How does an antibody hold a surface where acidic side chains, which are costly to pull out of water, lie among greasy groups and exposed loop backbone? This site on diphthamide biosynthesis protein 3 poses that problem for an antibody Fv. Every structure and effect described here is a computed prediction, and none has been confirmed by experiment.

Target: MSVFHDEVEIEDFEYDEETETYSYPCPCGDRFLITREDLENGEDVATCPSCSLIIRVIYDQEQFVCGEVVSAPTSKELVKC

Starting Fv: VH: QVQLQESGPGLVAPSQSLSITCTVSGFSHGIRRMNWVRQPPGKGLEWLGMIYSDGDTLYNSALKSRLSISKDNSKSQVFLKMNSLHTDDTARYYCARTRHGFLGYWGQGTTLTVSS VL: DIVLTQSPASLSASVGETVTITCRASGNINNLLAWYQQKQGKSPQLLVYSASNLADGVPSRFSGSGSGTQYSLKINSLQPEDFGSYYCQHGYGGLSTFGGGTKLEIK

Binder residues are marked HC (heavy chain) or LC (light chain), and unmarked residues belong to the target. Numbering runs sequentially along each chain and follows no antibody scheme. Each mutant is built on the best design so far and compared with it.

## LC G91D

What happens when LC G91D puts an acid into CDR-L3?

The result is a predicted gain, and the mutation is kept. The glycine has no stable contact, and the aspartate only grazes target H5. The binder shifts, however: HC S28 and HC H29 reach E9, and HC H29 also meets I58, while salt bridges from HC R33 to D6 and HC R97 to E9 disappear. The benefit may come from this repositioning, which also ends a close approach of like charges between HC D54 and E7.

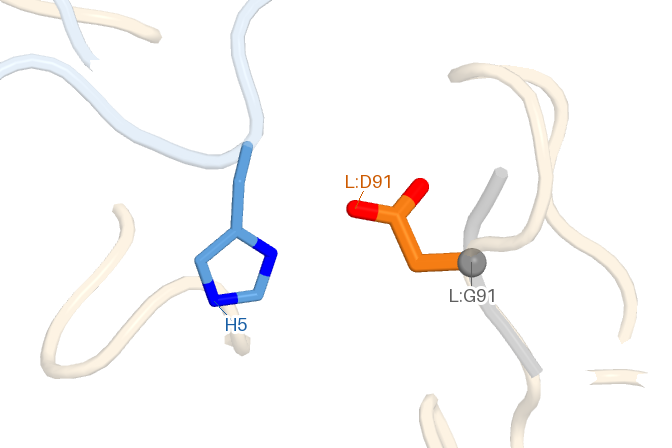
LC G91D near target H5, with the old binder laid onto the new pose, the old side chain gray, the new one orange and target residues blue. These views use one predicted model apiece and draw its polar contacts as dashes; only those that persist from model to model count as bonds in the text.

## HC L58A and HC F102Y

How does the design fare with HC L58A in CDR-H2 and HC F102Y in CDR-H3?

It comes out behind in the prediction. Alanine loses the leucine's contact with target M1, while tyrosine rests against H5 as phenylalanine does, and LC Y92 picks up L53. Lost hydrophobic packing is a plausible cause, but the added hydroxyl could also be responsible.

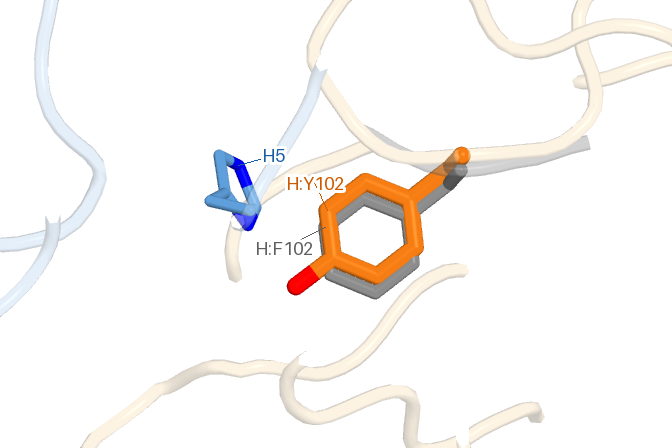
HC F102Y beside target H5.

## HC R32S and HC L58D

What follows from pairing HC R32S in CDR-H1 with HC L58D?

The prediction hardly moves, and the pair is set aside. Serine replaces the arginine's salt bridge to target E9 with a hydrogen bond and gives up I58, while aspartate loses M1. As the pose shifts, HC R33, HC R97 and HC R99 form salt bridges with D6, E9 and D12, respectively, which may offset the losses.

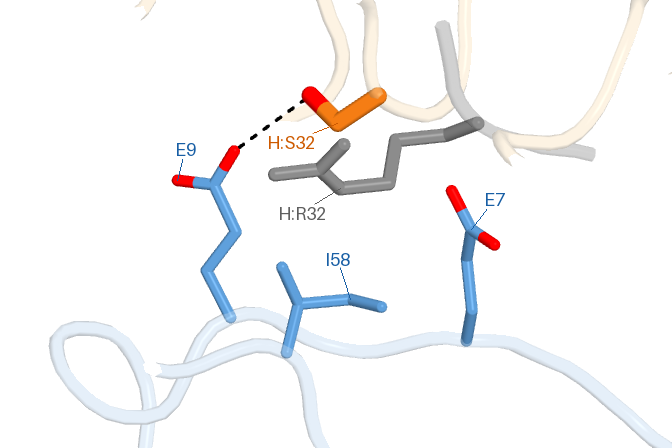
HC R32S with target E7, E9 and I58.

## HC S53G and LC L32I

What is the effect of HC S53G in CDR-H2 together with LC L32I in CDR-L1?

This mutant is predicted to bind more weakly. Glycine keeps the backbone hydrogen bond to target E7 but lacks the hydroxyl for the side-chain one. Isoleucine, branched differently from leucine, holds L53 but loses P27. Either loss could matter.

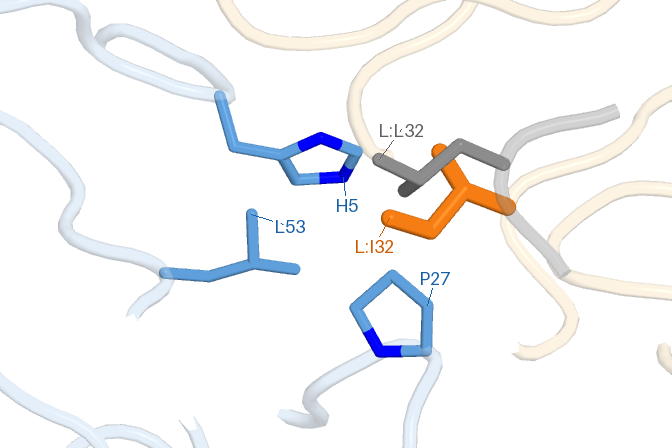
LC L32I with target H5, P27 and L53.

## HC H29Y

How does a larger ring in CDR-H1, from HC H29Y, compare?

It comes out about level in the prediction, so histidine stays. Both rings lie against target E9 and I58, and tyrosine also reaches Y59 and hydrogen-bonds to E11. HC S28 loses its hydrogen bond to E9, perhaps cancelling the benefit.

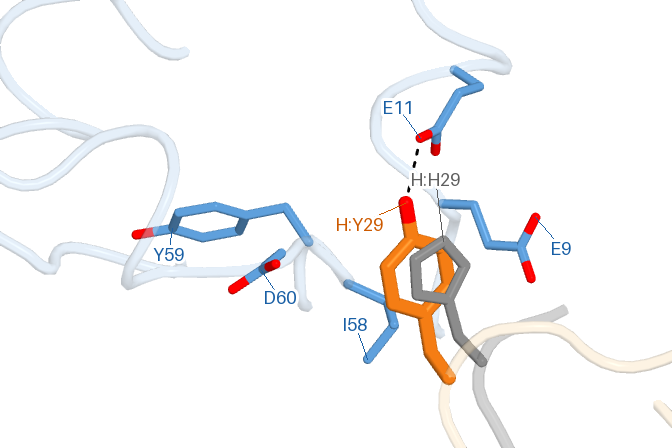
HC H29Y among target E9, E11, I58, Y59 and D60.

## LC G93V

What does a branched side chain do in CDR-L3, as in LC G93V?

The predicted effect is negative. Glycine only brushes target V3, whereas valine presses against V3 and F4, but HC F102 loses H5. The added bulk may unsettle the way the target's N-terminal segment lies against the two chains.

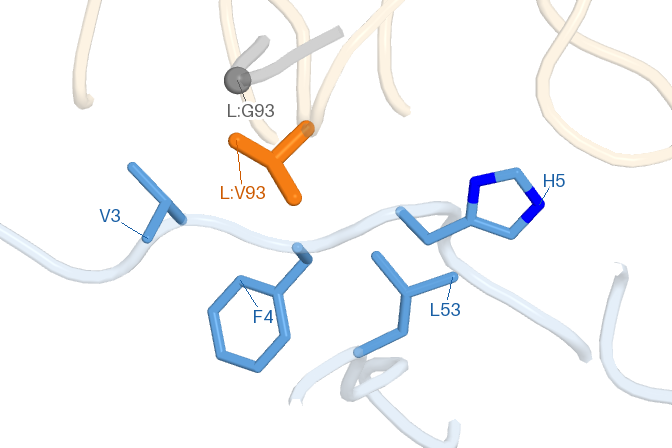
LC G93V with target V3, F4, H5 and L53, the old binder laid onto the new pose.

## HC D56E

Does lengthening an acid in CDR-H2 through HC D56E change the outcome?

Predicted binding is essentially unchanged, and aspartate is retained. Either side chain lies against target M1, so the extra methylene appears to add nothing useful.

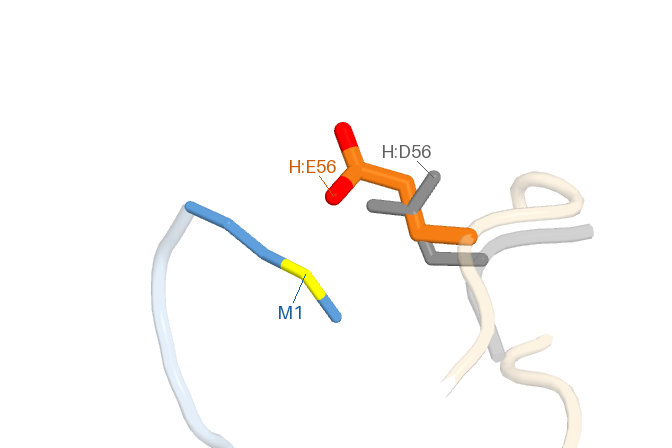
HC D56E beside target M1.

## HC Y52H

What happens when HC Y52H exchanges one aromatic ring for another in CDR-H2?

There is a large predicted loss. Tyrosine nestles against target M1, F4 and E7 and hydrogen-bonds to the backbone of F4. The histidine mutant cannot be placed reliably on the target, so its contacts are unknown. A smaller ring probably cannot supply both the packing and the reach of the tyrosine hydroxyl.

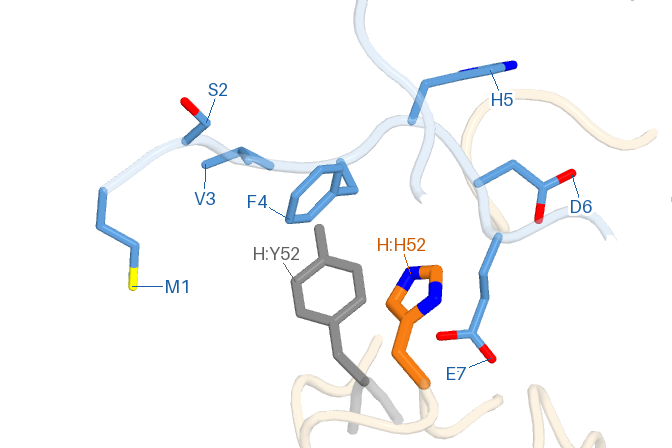
HC Y52H with the target segment from M1 to E7.

## HC R33M

How does HC R33M, which removes a positive charge from CDR-H1, affect the design?

The mutant is predicted to bind more tightly and becomes the best design so far. Arginine hydrogen-bonds to the backbone of target F4 and H5 but has no salt bridge in this pose. Methionine instead lies along H5, D6 and E7 and preserves the backbone hydrogen bond to E7. A flexible, neutral chain may fill this space without the cost of burying an unpaired charge.

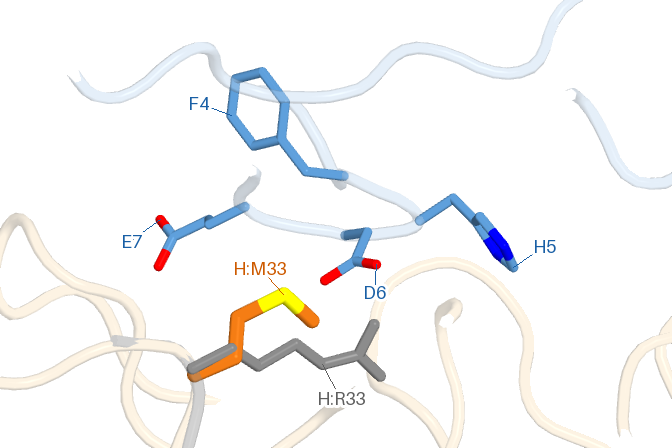
HC R33M against target F4, H5, D6 and E7.

## LC L32Y

What comes of placing an aromatic ring in CDR-L1 with LC L32Y?

By the model, this mutant is less likely to bind. Tyrosine touches the same target residues as leucine, P27 and L53. Elsewhere HC R32 gains packing against E9, but HC H29 loses its hydrogen bond to E11 and HC D54 its packing against R56. The larger ring may nudge the whole interface.

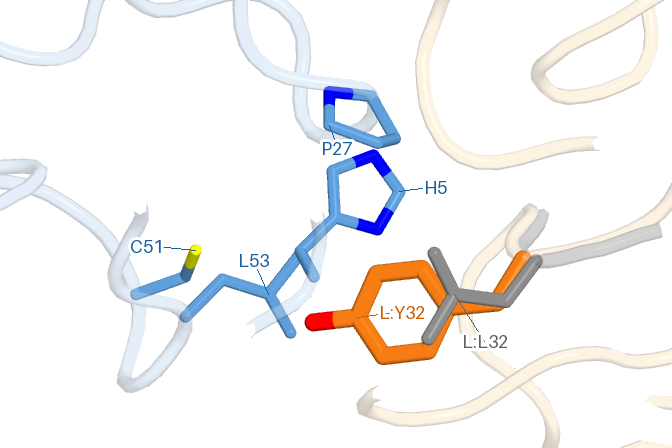
LC L32Y with target H5, P27, C51 and L53.

## HC T98R

How does the design respond when HC T98R adds a positive charge to CDR-H3?

It falls behind in the prediction. Threonine skims target D6, and arginine lies against that acid without forming a salt bridge. HC H100 loses its backbone hydrogen bond to D6, and HC Y52 its contact with E7, which suggests that the long side chain disturbs its surroundings.

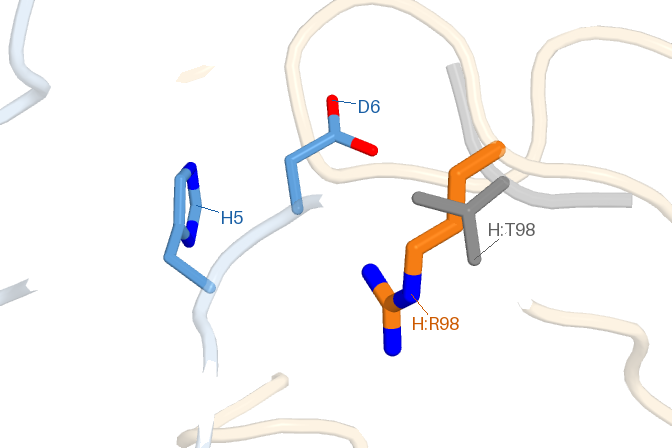
HC T98R near target H5 and D6.

## HC S28Y

What does the bulkier side chain of HC S28Y do in CDR-H1?

The predicted effect is neutral, and serine stays. Serine makes only glancing contact with target E9, and tyrosine does no more with E9, E11, D60 and Q63. This position seems too peripheral for the ring to settle firmly.

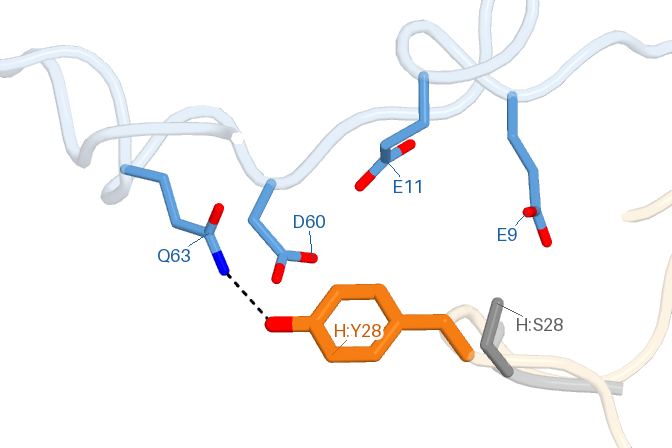
HC S28Y near target E9, E11, D60 and Q63.

## HC H29Y and HC T98R

How do HC H29Y and HC T98R behave in combination?

Together they give a predicted loss. Tyrosine keeps the histidine's hydrogen bond to target E11 and extends to Y59 and D60. Arginine trades the threonine's light touch on D6 for a hydrogen bond to the backbone of H5. HC H100 again loses its bond to D6, and since HC T98R also loses alone, it is the likelier cause.

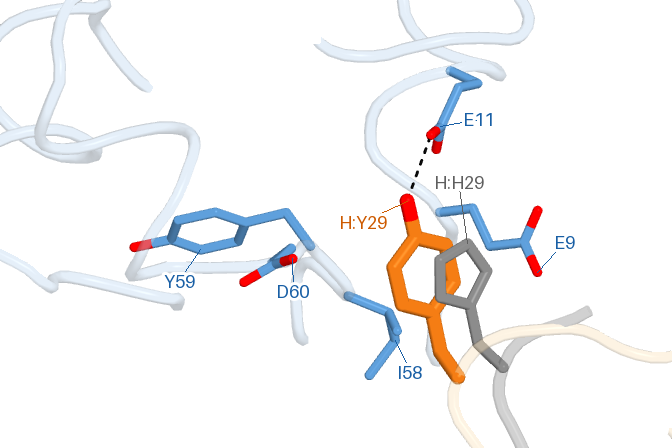
HC H29Y with target E9, E11, I58, Y59 and D60.

## HC Y52R

What happens if HC Y52R replaces the CDR-H2 ring with a long cation?

Binding is predicted to be weaker. Arginine still touches target F4 but loses the hydrogen bond to its backbone and the contacts with M1 and E7. It also sits near the like charge of R56, and HC D56 and HC L58 both let go of M1. As with histidine, the tyrosine's combination of ring and hydroxyl appears hard to replace.

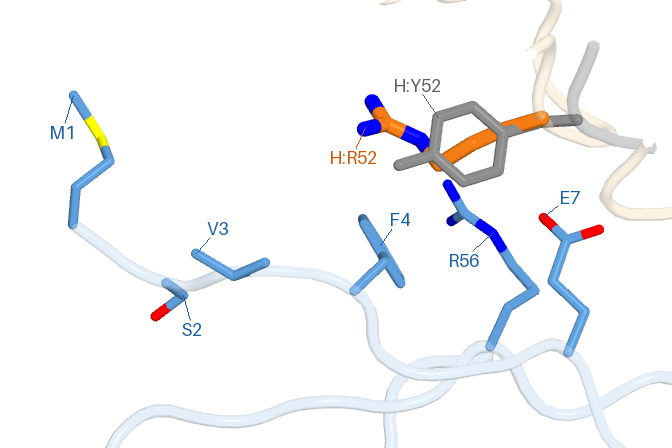
HC Y52R with target M1, F4, E7 and R56.

## HC H29L

How does a purely hydrophobic side chain fare in CDR-H1, with HC H29L?

It comes out far behind in the prediction. Histidine rests on target E9 and I58 and hydrogen-bonds to E11, whereas leucine makes no lasting contact. HC I31 picks up I58, but contacts with H5, D6 and R56 are lost elsewhere. Next to these glutamates, a side chain probably needs to be able to donate a hydrogen bond.

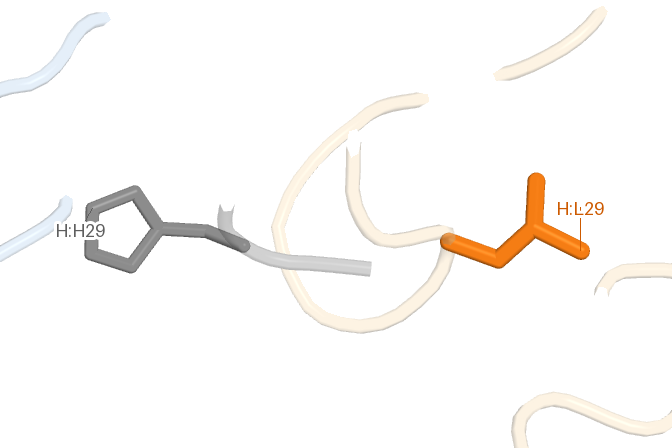
HC H29L, with the old binder laid onto the new pose and no target residue near enough to draw.

## HC H29Y and HC D54E

What results from combining HC H29Y with HC D54E in CDR-H2?

The prediction shows no clear difference, and neither mutation is kept. Tyrosine adds packing against target E11 and Y59. Glutamate still touches R56 but loses the aspartate's salt bridge to it and approaches the like charge of D44. The effects may cancel, or both may be small.

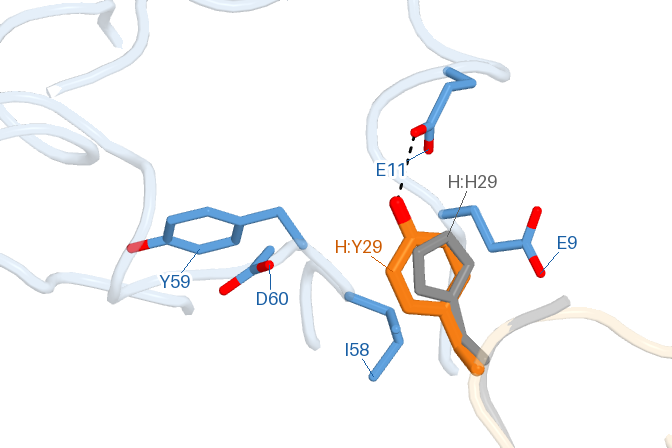
HC H29Y beside target E9, E11, I58, Y59 and D60.

## HC H29Y and HC M34V

What if HC H29Y is joined by HC M34V, also in CDR-H1?

The pair comes out ahead in the prediction, and both mutations are carried forward. Tyrosine keeps target E9, I58 and the hydrogen bond to E11 while adding Y59 and D60, although HC M33 loses H5 and its backbone bond to E7. Neither HC M34 nor HC V34 has a stable target contact, so contacts do not explain why this pairing differs. Valine might adjust the loop from within, but it is never tested alone.

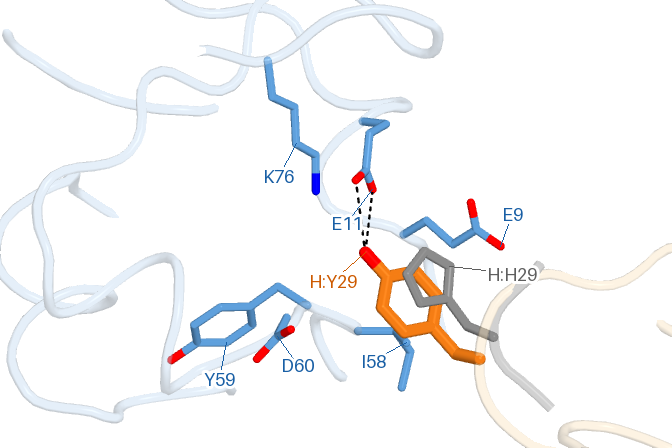
HC H29Y with target E9, E11, I58, Y59, D60 and K76.

## HC Y29K

What does a positive charge do at the same CDR-H1 position, with HC Y29K?

Predicted binding is about the same, so tyrosine remains. Lysine lies along target E9 and I58 and forms a salt bridge with E11, but gives up Y59 and D60. The charge pair may make up for the smaller packing surface.

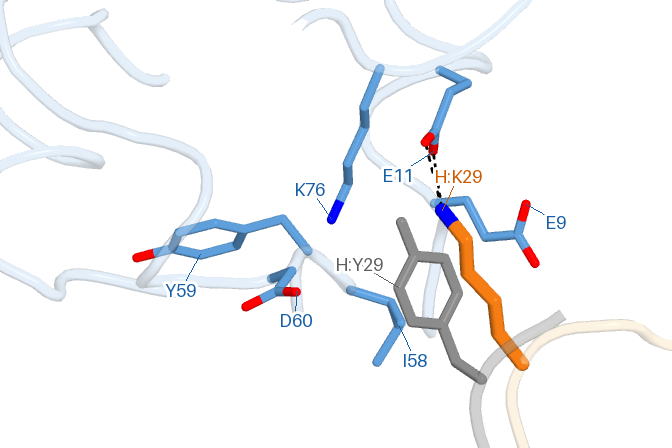
HC Y29K among target E9, E11, I58, Y59, D60 and K76.

## What the predictions favor

The best design overall carries LC G91D, HC R33M, HC H29Y and HC M34V, and it comes out far ahead of the start in the prediction, with a confidently modelled interface.

Its sequence: VH: QVQLQESGPGLVAPSQSLSITCTVSGFSYGIRMVNWVRQPPGKGLEWLGMIYSDGDTLYNSALKSRLSISKDNSKSQVFLKMNSLHTDDTARYYCARTRHGFLGYWGQGTTLTVSS VL: DIVLTQSPASLSASVGETVTITCRASGNINNLLAWYQQKQGKSPQLLVYSASNLADGVPSRFSGSGSGTQYSLKINSLQPEDFGSYYCQHDYGGLSTFGGGTKLEIK

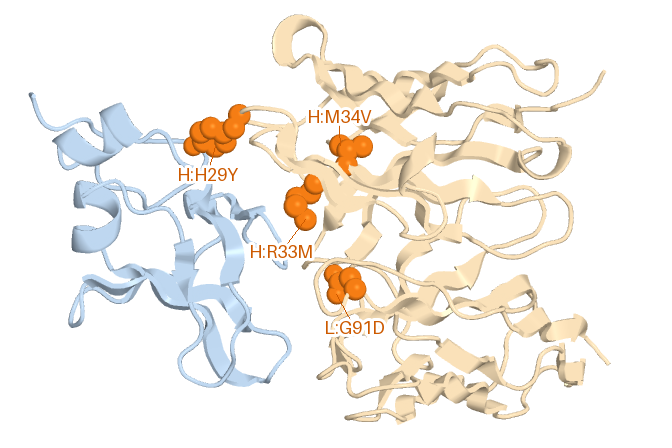
The whole final complex, with the target pale blue, the binder pale orange and the side chains that differ from the start as orange spheres.

The heavy chain carries most of the interface. Against the target's N-terminal segment, the predictions favor HC Y52, which covers M1, F4 and E7 and hydrogen-bonds to backbone, and the neutral HC M33 along D6 and E7. At HC position 29 they favor a side chain that both packs against E9 and I58 and offers E11 a polar partner. Histidine, tyrosine and lysine all qualify, and the best design pairs tyrosine with HC V34.

Charge appears most useful where it has a well-placed partner, as HC D54 has in R56 and HC R32 in E9, though neither salt bridge is shown to be essential. The favored design also keeps the hydroxyl of HC S53 at E7 and R56, HC L58 on M1, HC F102 on H5 and the compact HC T98 at D6. On the light chain, LC L32 spans P27 and L53, and LC D91 seems to help indirectly.

The predictions argue against histidine or arginine at HC position 52, leucine at HC position 29, and the added bulk of HC R98, LC Y32 or LC V93. Although the site is acidic, they favor close fit and well-placed hydrogen bonds over simply adding positive charge.